The surface this nanobody covered on its target, the protein with UniProt accession O13800, centred on a strand running from Thr52 to Ser57 and a neighbouring helix. The target's strand offered hydrophobic Met53, Leu54 and Val55 followed by Arg56, with Phe39, Pro41 and Leu49 nearby. Its helix carried acidic Asp65, Asp68 and Glu69, then polar Ser72, Asn73 and Ser76.

Target sequence: MNQVTQFSGNSANLMLYWILKSYYSRFDRIMWIDTLGTFNPAALPLPCLEKTMLVRSFDAQGLKDAVDELESNLKSSEDQAYALCIDSFSNPIGLLMAQGNISFAHAFMMTLGRKCRILTRKFRLAVYLSTSLVYIKQLHLSKPALGNSWPFCLDHSYILEDQQHNKCLVHCNQSRKDLLGCSQLFLLLKGSFTHEYLTIDFYNGTPVSVSSKLHVSPSLYHSSTLNSPS

Starting nanobody: DVQLVESGGGLVQPGGSLRLSCAASGRTFSSYAVGWFRQAPGKEREFIGAISGSGGSTYYAISEWGRFTISRDNSKNTLYLQMNSLRPEDTAVYYCAAKEYFTAVSYSDYDYWGQGTLVTVSS

Predicted starting complex, target first:
């Protein structure tokens, strides 16, 4: 709680669902900002949905407006614990950058990211973001979107690498705590994390504090089917 | 300072579709969050969804997700509610409501109300 955490990759939104399914009882209110139109309510238990406000925002201004509305709600209810999930943060920013004014898009993104982080310090707020990966062919490397300045707005960043056999490896990309680096393995079946085993490897020497709430061997368990938004 | 008029209600068969309109007049429409509510006989007004004053975000009650879509036409100062896959339990008077700046789920936070339009879903 009280941190900004990013998950990057094709399965990043499934991690957001897993977090809420695992921890919704710790929050009084949840705001889910859906920038892709892909929110799947079947991925969450009914008690979680009952405290969730779905917000659909398809451009950068809509994303800013939703965060401003969250700030207004936080000010009126300072004793309540909130979760903010943004799926995906990178899409509306990428659209803004594609309009050609990169400096404006970058400034907009950084202002919004700093605001999210300030809100997590001032209020009882956890922020969970999904972003895309960008493959850099010349370097044979995938990295989170949004460029080199964006990580200054984050407390934690994880890269999700889809694996064969419905698994997803989670790499720590960044942590603001001095933690051992690790990677986590999820059992991913048809877009569902129902029984997961988290294995964290070193990534760039940065360790991560990660929930080990479920222990699942791929040879012993199967996930249930999740109704995918796509 | 804003006047709201709903239209487009009527009788529709189960599984059918209907589009409601909310025409706004008065002060600048873009400074108001506008929400859709409904009230069935004997029940409290129920939040359906809303659009922020800036128009950048739409908000939906989870129970209505996927069937209802809120949209806006700024050139006509009009808000729409597209309702699909209608069921008999959707029968209600549908209201458009406005408040300054930010959306809310509670009907008591909205300052301006339309007269309502009746939607009946019946075979």
């Amino acid at each position: 709680m009280n941190q900004v955490t990013q998950f990057s990759g094709n399965s990043a939104n499934l991690m957001l669902y897993w977090i809420l399914k695992s921890y919704y009882s710790r929050f009084d209110r949840i705001m889910w900002i859906d920038t892709l139109g892909t929110f799947n309510p079947a991925a969450l238990p009914l008690p979680c949905l009952e405290k969730t406000m779905l917000v659909r925002s398809f451009d950068a201004q809509g994303l800013k407006d939703a965060v401003d509305e969250l700030e207004s709600n936080l000010k009126s209810s300072e004793d309540q614990a909130y979760a903010l999930c943004i799926d995906s943060f990178s899409n509306p920013i990428g659209l803004l950058m594609a309009q050609g004014n990169i400096s404006f898009a970058h400034a907009f993104m950084m202002t919004l990211g700093r605001k999210c982080r300030i809100l997590t310090r001032k209020f009882r707020l956890a922020v969970y973001l999904s972003t895309s990966l960008v493959y850099i062919k010349q370097l044979h490397l995938s990295k989170p979107a949004l460029g080199n300045s964006w990580p200054f707005c984050l407390d934690h960043s994880y890269i999700l690498e889809d694996q064969q056999h419905n698994k997803c490896l989670v790499h720590c990309n960044q942590s603001r705590k001095d933690l051992l680096g690790c990677s986590q393995l999820f059992l991913l079946l048809k877009g569902s994390f129902t029984h997961e085993y988290l294995t964290i490897d070193f990534y760039n020497g940065t360790p991560v504090s990660v929930s080990s709430k479920l222990h699942v061997s791929p040879s012993l368990y199967h996930s249930s089917t999740l109704n995918s938004p796509s | 300072d804003v006047q709201l008029v709903e239209s487009g209600g009527g009788l529709v068969q189960p599984g059918g579709s209907l589009r409601l309109s909310c025409a706004a007049s008065g002060r600048t429409f873009s400074s108001y969050a506008v929400g859709w509510f409904r009230q069935a006989p004997g029940k409290e007004r129920e939040f359906i969804g809303a659009i922020s004053g800036s128009g950048g975000s739409t908000y939906y009650a989870i129970s209505e997700w996927g069937r209802f879509t809120i949209s806006r036409d700024n050139s006509k100062n009009t808000l729409y509610l597209q309702m699909n896959s209608l069921r008999p339990e959707d029968t209600a008077v549908y209201y458009c409501a406005a408040k300054e700046y930010f959306t809310a789920v509670s009907y008591s936070d909205y300052d301006y109300w339309g007269q309502g339009t009746l939607v009946t879903v019946s075979s």

The structures and every shift in binding described here were computed, and none was checked by experiment. Numbering is sequential along each chain and follows no antibody scheme. All replacements were in the binder, and residues below are the binder's unless marked as the target's.

## Variant 1

Glycine 53 to serine, glycine 56 to serine and serine 108 to glutamate had the predicted consequence of greatly strengthened binding. The starting nanobody could not be placed reliably on the target, whereas this one docked with Ser56 against target Gln61. Ser53 and Glu108 made no lasting contact. Removing glycines may have steadied CDR2, though no replacement was isolated. This became the current lead.

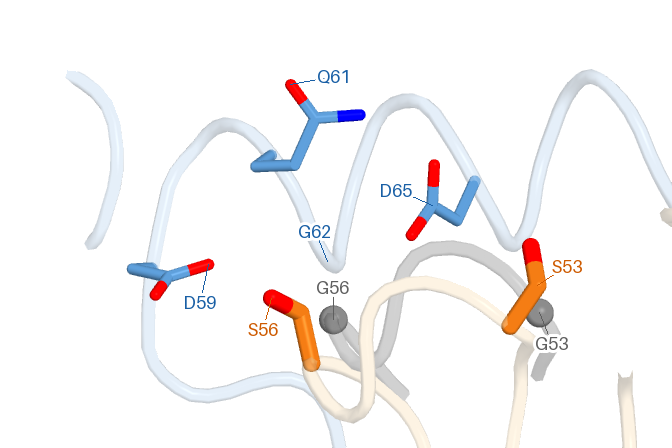
Glycine 56 to serine and glycine 53 to serine, with old side chains gray, new ones orange, and target Asp59, Gln61, Gly62 and Asp65 blue. Here and below, any dashes link polar atoms that lie close in one sampled model; the description keeps to bonds found in a majority of the models.

## Variant 2

Serine 57 to threonine seemed to hurt predicted binding badly. Binder Ser57 had hydrogen-bonded to target Ser57 and the backbone of target Gly62; with threonine, no reliable docking remained. Threonine keeps the hydroxyl but adds a methyl, which this particular interface perhaps could not accommodate. The replacement was dropped.

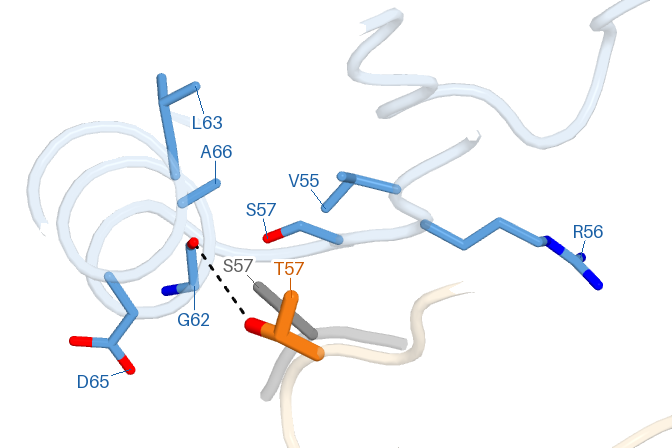
Serine 57 to threonine beside target Ser57, Gly62 and Asp65.

## Variant 3

After threonine 58 to glutamate, tyrosine 59 to phenylalanine, tryptophan 65 to tyrosine and alanine 104 to leucine, predicted binding was stronger. Glu58 kept the backbone pairing with target Arg56, added a salt bridge to it and touched target Phe58. Phe59 retained the tyrosine's contacts with target Met53, Val55 and Glu69 and added target Ala66, a largely nonpolar setting that plausibly suited a ring without a hydroxyl.

Leu104 lay against target Glu69 and bonded to it through the backbone, where alanine had only grazed it. The smaller Tyr65 kept target Leu54 but lost tryptophan's other partners. The credit could not be divided, and all four replacements entered the current lead.

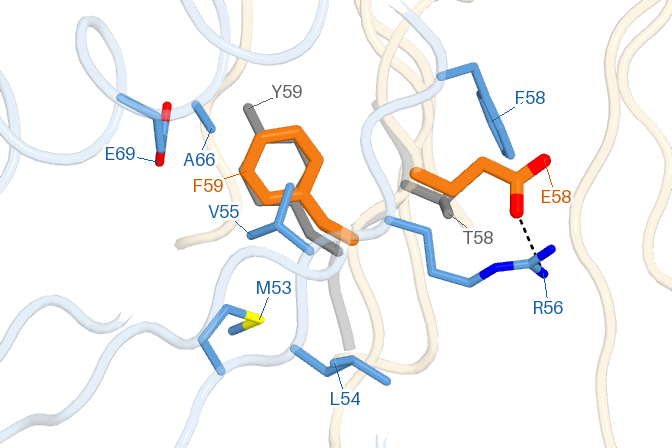
Tyrosine 59 to phenylalanine and threonine 58 to glutamate with target Met53, Val55, Arg56 and Ala66.

## Variant 4

Serine 57 to threonine, isoleucine 62 to valine and serine 106 to tyrosine resulted in roughly preserved binding in the prediction. Framework Val62 gained a backbone hydrogen bond with target Thr52, and Tyr106 reached target Ser76 and Ser77. Thr57 switched its hydrogen bonding to target Asp65, while Ser52 and Ser54 lost theirs to that residue. Gains and losses may have cancelled, and the current lead stayed.

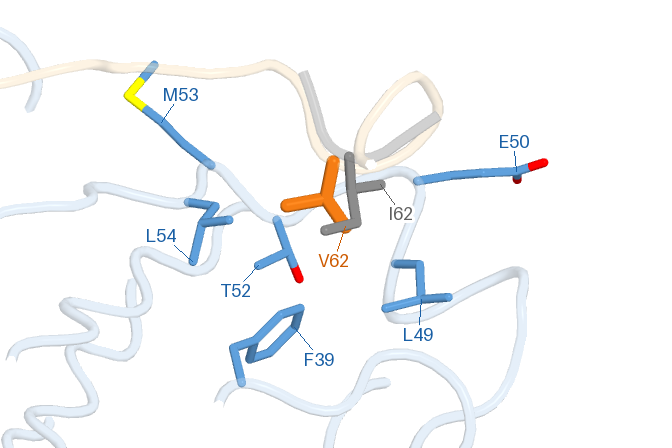
Isoleucine 62 to valine among target Phe39, Leu49, Thr52 and Leu54.

## Variant 5

Leucine 104 to histidine seemed to do little to computed binding. Histidine traded packing against target Glu69 for hydrogen bonds to target Ser72 and Asn73. Both versions held target Glu69 through their backbone, which may have mattered more than the side chain. Leucine was retained.

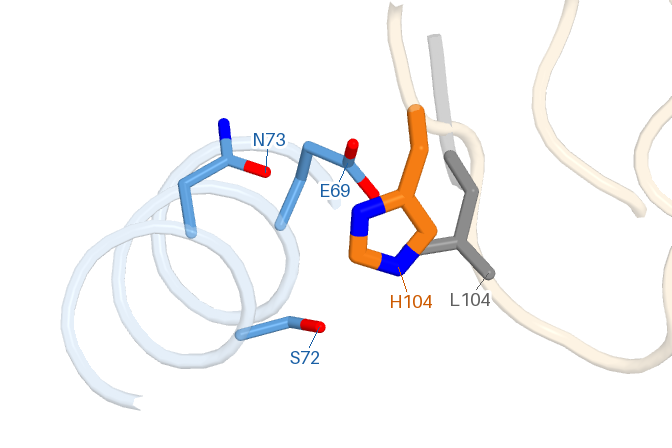
Leucine 104 to histidine near target Glu69, Ser72 and Asn73.

## Variant 6

With serine 54 to arginine, serine 56 to asparagine and isoleucine 62 to valine, modelled binding was slightly stronger. Arg54 turned a hydrogen bond with target Asp65 into a salt bridge. Asn56 gave up serine's hydrogen bonds and rested against target Asp59 and Gly62. Val62 again paired with the backbone of target Thr52, perhaps because a shorter side chain let the chains approach. All three were carried forward.

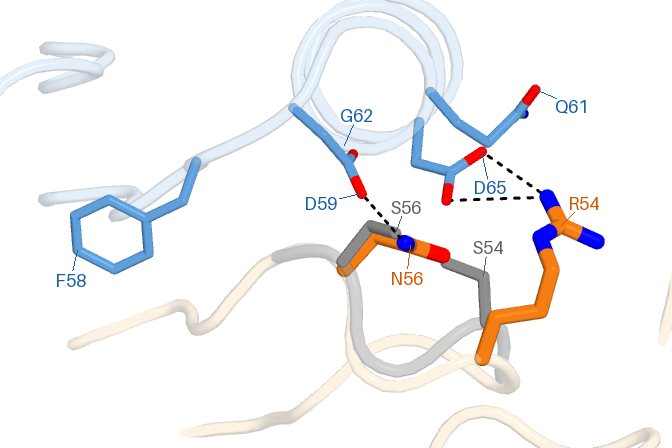
Serine 56 to asparagine and serine 54 to arginine near target Asp59, Gln61, Gly62 and Asp65.

## Variant 7

Arginine 27 to phenylalanine and arginine 54 to lysine had the computed effect of leaving binding about level. Position 27 stayed off the interface. Lys54 lost arginine's contacts with target Gln61 and Asp65, suggesting that the salt bridge was dispensable. Neither replacement was kept.

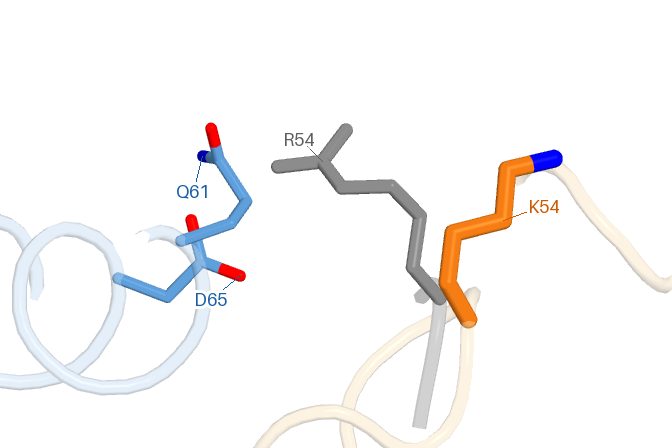
Arginine 54 to lysine with target Gln61 and Asp65.

## Variant 8

Glutamate 108 to glycine appeared to make no real difference to predicted binding. Neither residue held a steady contact with the target, which fitted the indifference to losing a charged side chain. Glu108 stayed.

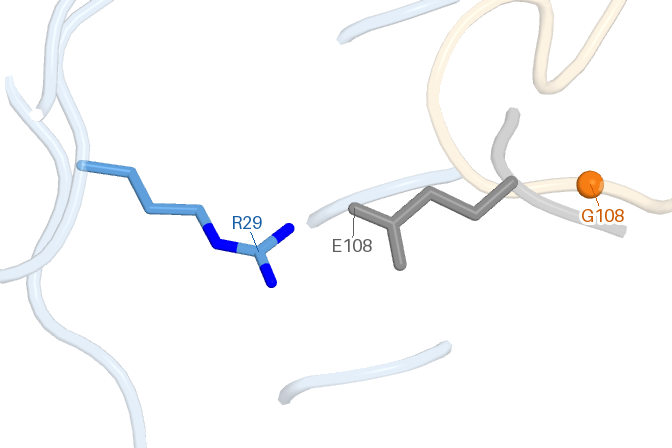
Glutamate 108 to glycine with target Arg29.

## Variant 9

Following serine 57 to threonine and threonine 103 to arginine, expected binding was about the same. Thr57 kept the hydrogen bond to target Gly62 but lost that to target Ser57. Arg103 leaned on target Ser72, which threonine had only brushed, and its backbone bonded to target Glu69. The current lead was unchanged.

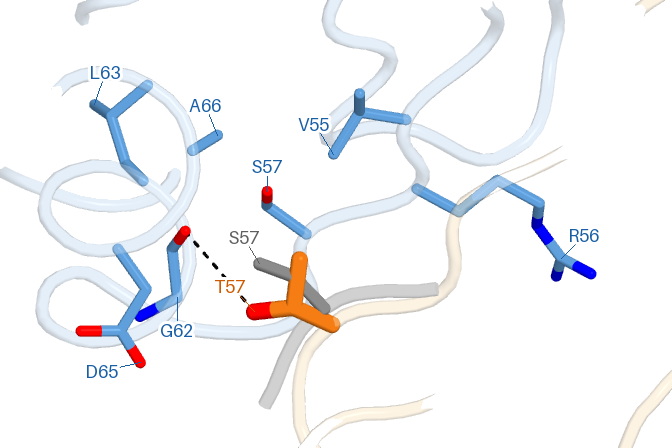
Serine 57 to threonine amid target Val55, Ser57, Gly62 and Asp65.

## Variant 10

Serine 57 to threonine, made alone, led to essentially preserved binding in the model. The bond to target Gly62 again survived while that to target Ser57 went, and Thr103 gained one to target Ser72. The same replacement had been very costly in variant 2, so the interface had probably gained enough support elsewhere to tolerate it. Serine remained.

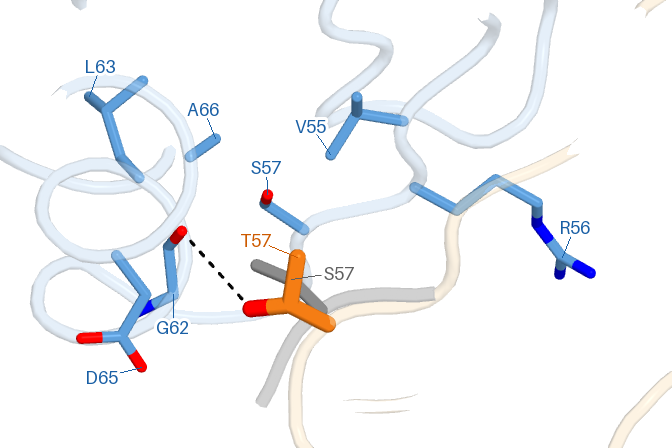
Serine 57 to threonine alongside target Arg56, Ser57 and Gly62.

## Variant 11

Threonine 103 to arginine seemed to help predicted binding slightly. A glancing contact with target Ser72 gave way to an equally faint one with target Glu69, so the contacts did not explain the gain. Longer-range attraction to the acidic helix was one possibility. Arg103 joined the current lead.

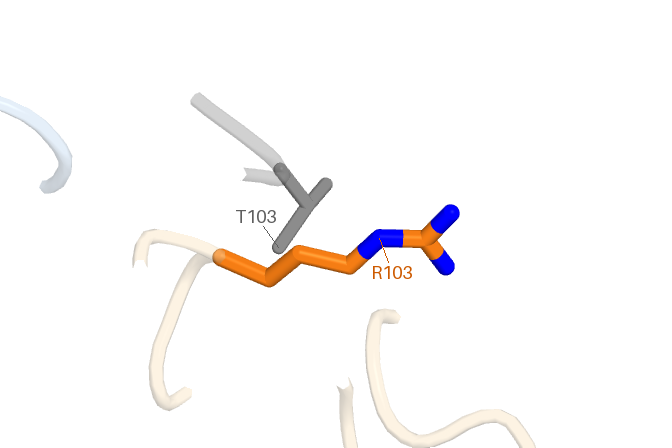
Threonine 103 to arginine, with no target residue near enough to draw.

## Variant 12

After valine 62 to leucine, computed binding was weaker. Leucine still met target Leu49, Thr52 and Leu54, exchanged target Met53 for Phe39, and showed backbone pairing with target Thr52. Meanwhile Tyr65 lost target Phe39. The contacts gave no clear cause, though the longer, differently branched side chain may have fitted this hydrophobic patch less well. Valine stayed.

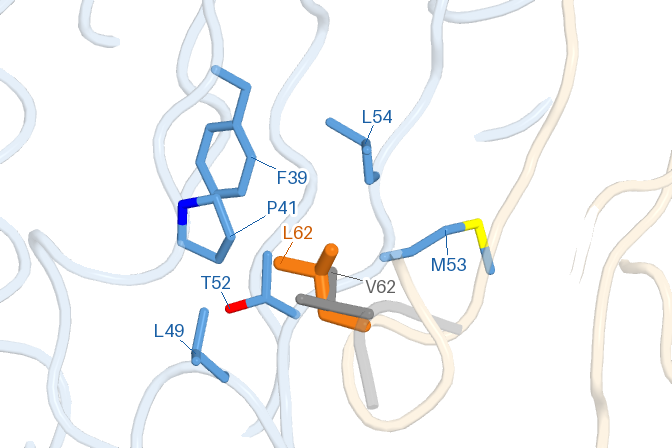
Valine 62 to leucine among target Phe39, Leu49, Met53 and Leu54.

## Variant 13

For lysine 99 to arginine, phenylalanine 102 to threonine and valine 105 to methionine, the predicted consequence was largely preserved binding. Arg99 lost a marginal contact with target Glu69, and Thr102 swapped packing against target Asp68 for a hydrogen bond to target Ser72. Met105 settled against target Met53 and Glu69, which valine had scarcely reached. None was adopted here.

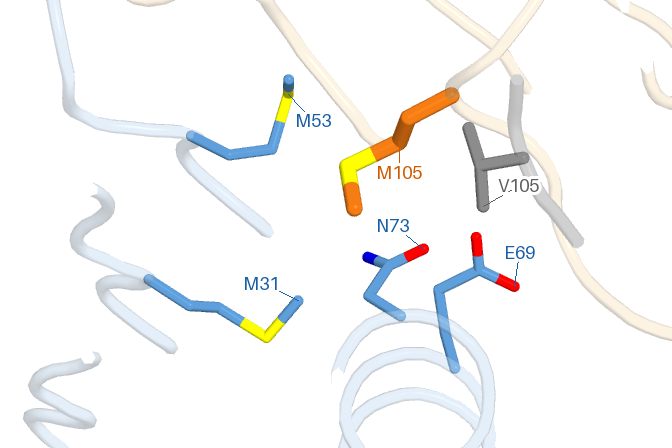
Valine 105 to methionine near target Met31, Met53, Glu69 and Asn73.

## Variant 14

Together, arginine 27 to phenylalanine, serine 57 to threonine and serine 106 to phenylalanine seemed to hurt modelled binding. Phe27 made no stable contact, and Thr57 lost the bond to target Ser57. Phe106 newly reached target Met53 and Asn73, while Phe59 lost target Ala66. The added ring at 106 might have disturbed nearby packing, but it was not tested alone. The current lead stood.

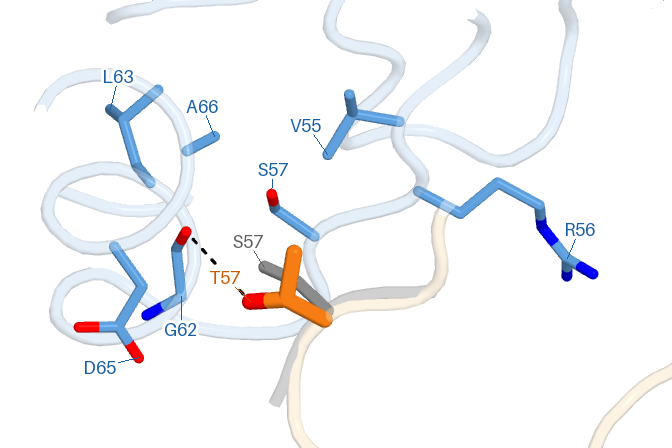
Serine 57 to threonine with target Ser57, Gly62 and Ala66.

## Variant 15

With serine 57 to threonine, valine 105 to methionine and serine 106 to tyrosine, predicted binding was slightly stronger. Thr57 lost serine's hydrogen bonds and Tyr106 only skimmed target Asn73, but Met105 made firmer contact with target Met53 and Arg103 bonded to target Ser76. Those CDR3 gains may have outweighed the CDR2 losses. This became the current lead.

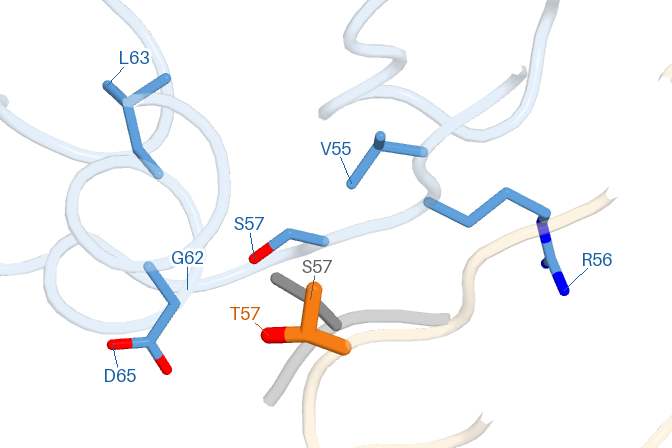
Serine 57 to threonine beside target Val55, Arg56, Gly62 and Asp65.

## Variant 16

Asparagine 56 to lysine, threonine 57 to histidine, phenylalanine 102 to asparagine and leucine 104 to histidine resulted in greatly weakened predicted binding. Lys56 formed a salt bridge with target Asp59 and His57 bonded to target Ser57, but the nanobody shifted. Positions 59, 102, 103 and 104 all lost contacts with target Glu69, and Arg103 came near the like-charged target Lys64. A loosened hold on the helix was a likely cause, and the set was discarded.

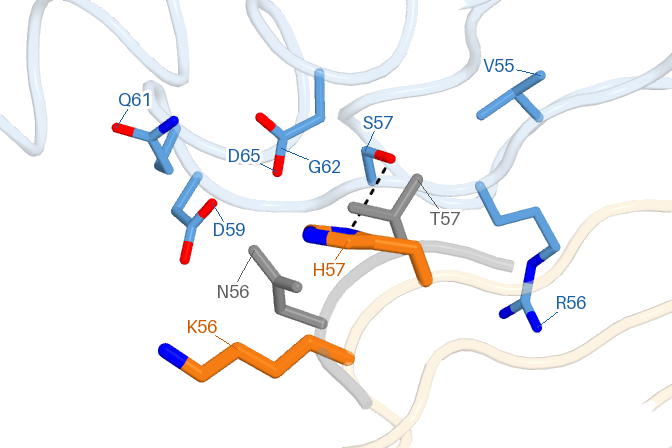
Threonine 57 to histidine and asparagine 56 to lysine near target Ser57, Asp59 and Gly62.

## Variant 17

Asparagine 56 to leucine, glutamate 58 to methionine and phenylalanine 59 to methionine appeared to hurt computed binding severely. Leu56 could not keep the hydrogen bond to target Asp59. Met58 retained backbone pairing with target Arg56 but lost the salt bridge, Met59 no longer touched target Glu69, and Val62 lost its backbone bond to target Thr52. Leaving charged target residues without polar partners probably contributed. None was kept.

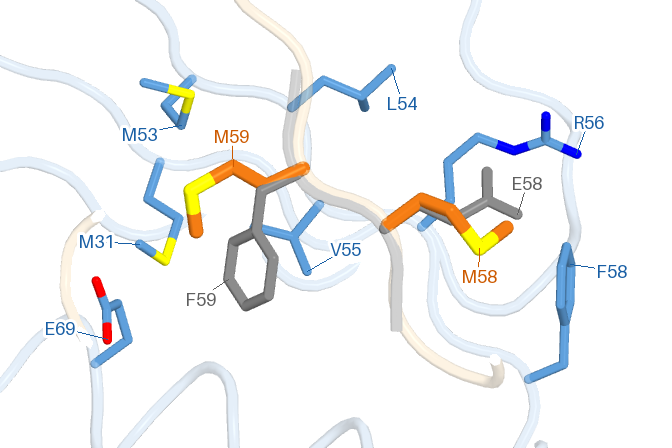
Phenylalanine 59 to methionine and glutamate 58 to methionine with target Met53, Val55, Arg56 and Glu69.

## Variant 18

After arginine 27 to phenylalanine, serine 52 to threonine, glutamate 100 to tyrosine, tyrosine 101 to glycine and phenylalanine 102 to threonine, predicted binding was stronger. Thr52 gained contact with target Asp65, to which Asn56 now also bonded. Thr102 kept phenylalanine's contacts with target Asp68 and Glu69 and added a hydrogen bond to target Ser72. Positions 27, 100 and 101 stayed clear of the target, so any contribution was presumably through charge or loop shape. All five were kept, with no single one shown to be responsible.

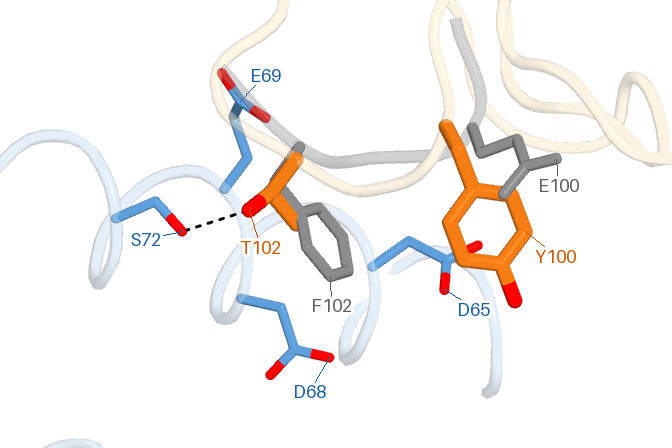
Phenylalanine 102 to threonine and glutamate 100 to tyrosine with target Asp65, Asp68, Glu69 and Ser72.

## The resulting design

Variant 18 was the best overall, with a confidently modelled interface and far stronger predicted binding than the start.

Its sequence: DVQLVESGGGLVQPGGSLRLSCAASGFTFSSYAVGWFRQAPGKEREFIGAITSRGNTEFYAVSEYGRFTISRDNSKNTLYLQMNSLRPEDTAVYYCAAKYGTRLMYYEDYDYWGQGTLVTVSS

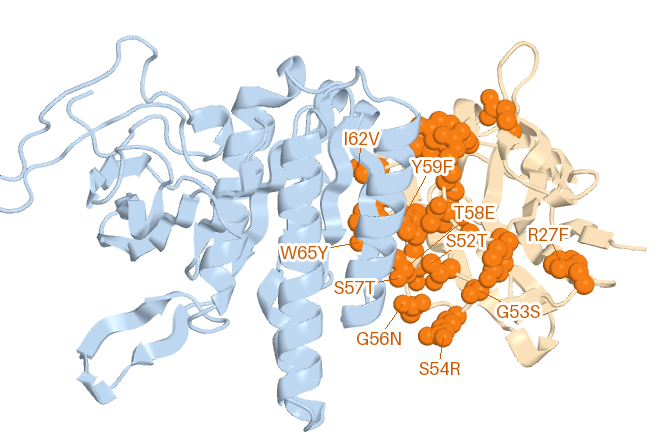
The whole final complex, with the target pale blue, the binder pale orange and side chains that differ from the start as orange spheres.

Along the target's strand, the predictions favored backbone pairing from binder positions 58, 60 and 62 to target Arg56, Leu54 and Thr52. The preferred side chains were an acid at 58 facing target Arg56, phenylalanine at 59 over target Met53 and Val55, and compact valine at 62, with Tyr65 and Met105 covering more hydrophobic surface.

Toward the acidic helix, they favored modest polar residues at 52, 56 and 57 around target Asp65, threonine at 102, arginine at 103, and backbone bonds from 103 and 104 to target Glu69. Most of these preferences emerged in combinations, and threonine at 57 depended on its background.

The predictions argued against leucine at 62, against stripping out the polar groups at 56 and 58 together with the ring at 59, and against combinations that pulled CDR3 off target Glu69, even when a new salt bridge appeared elsewhere.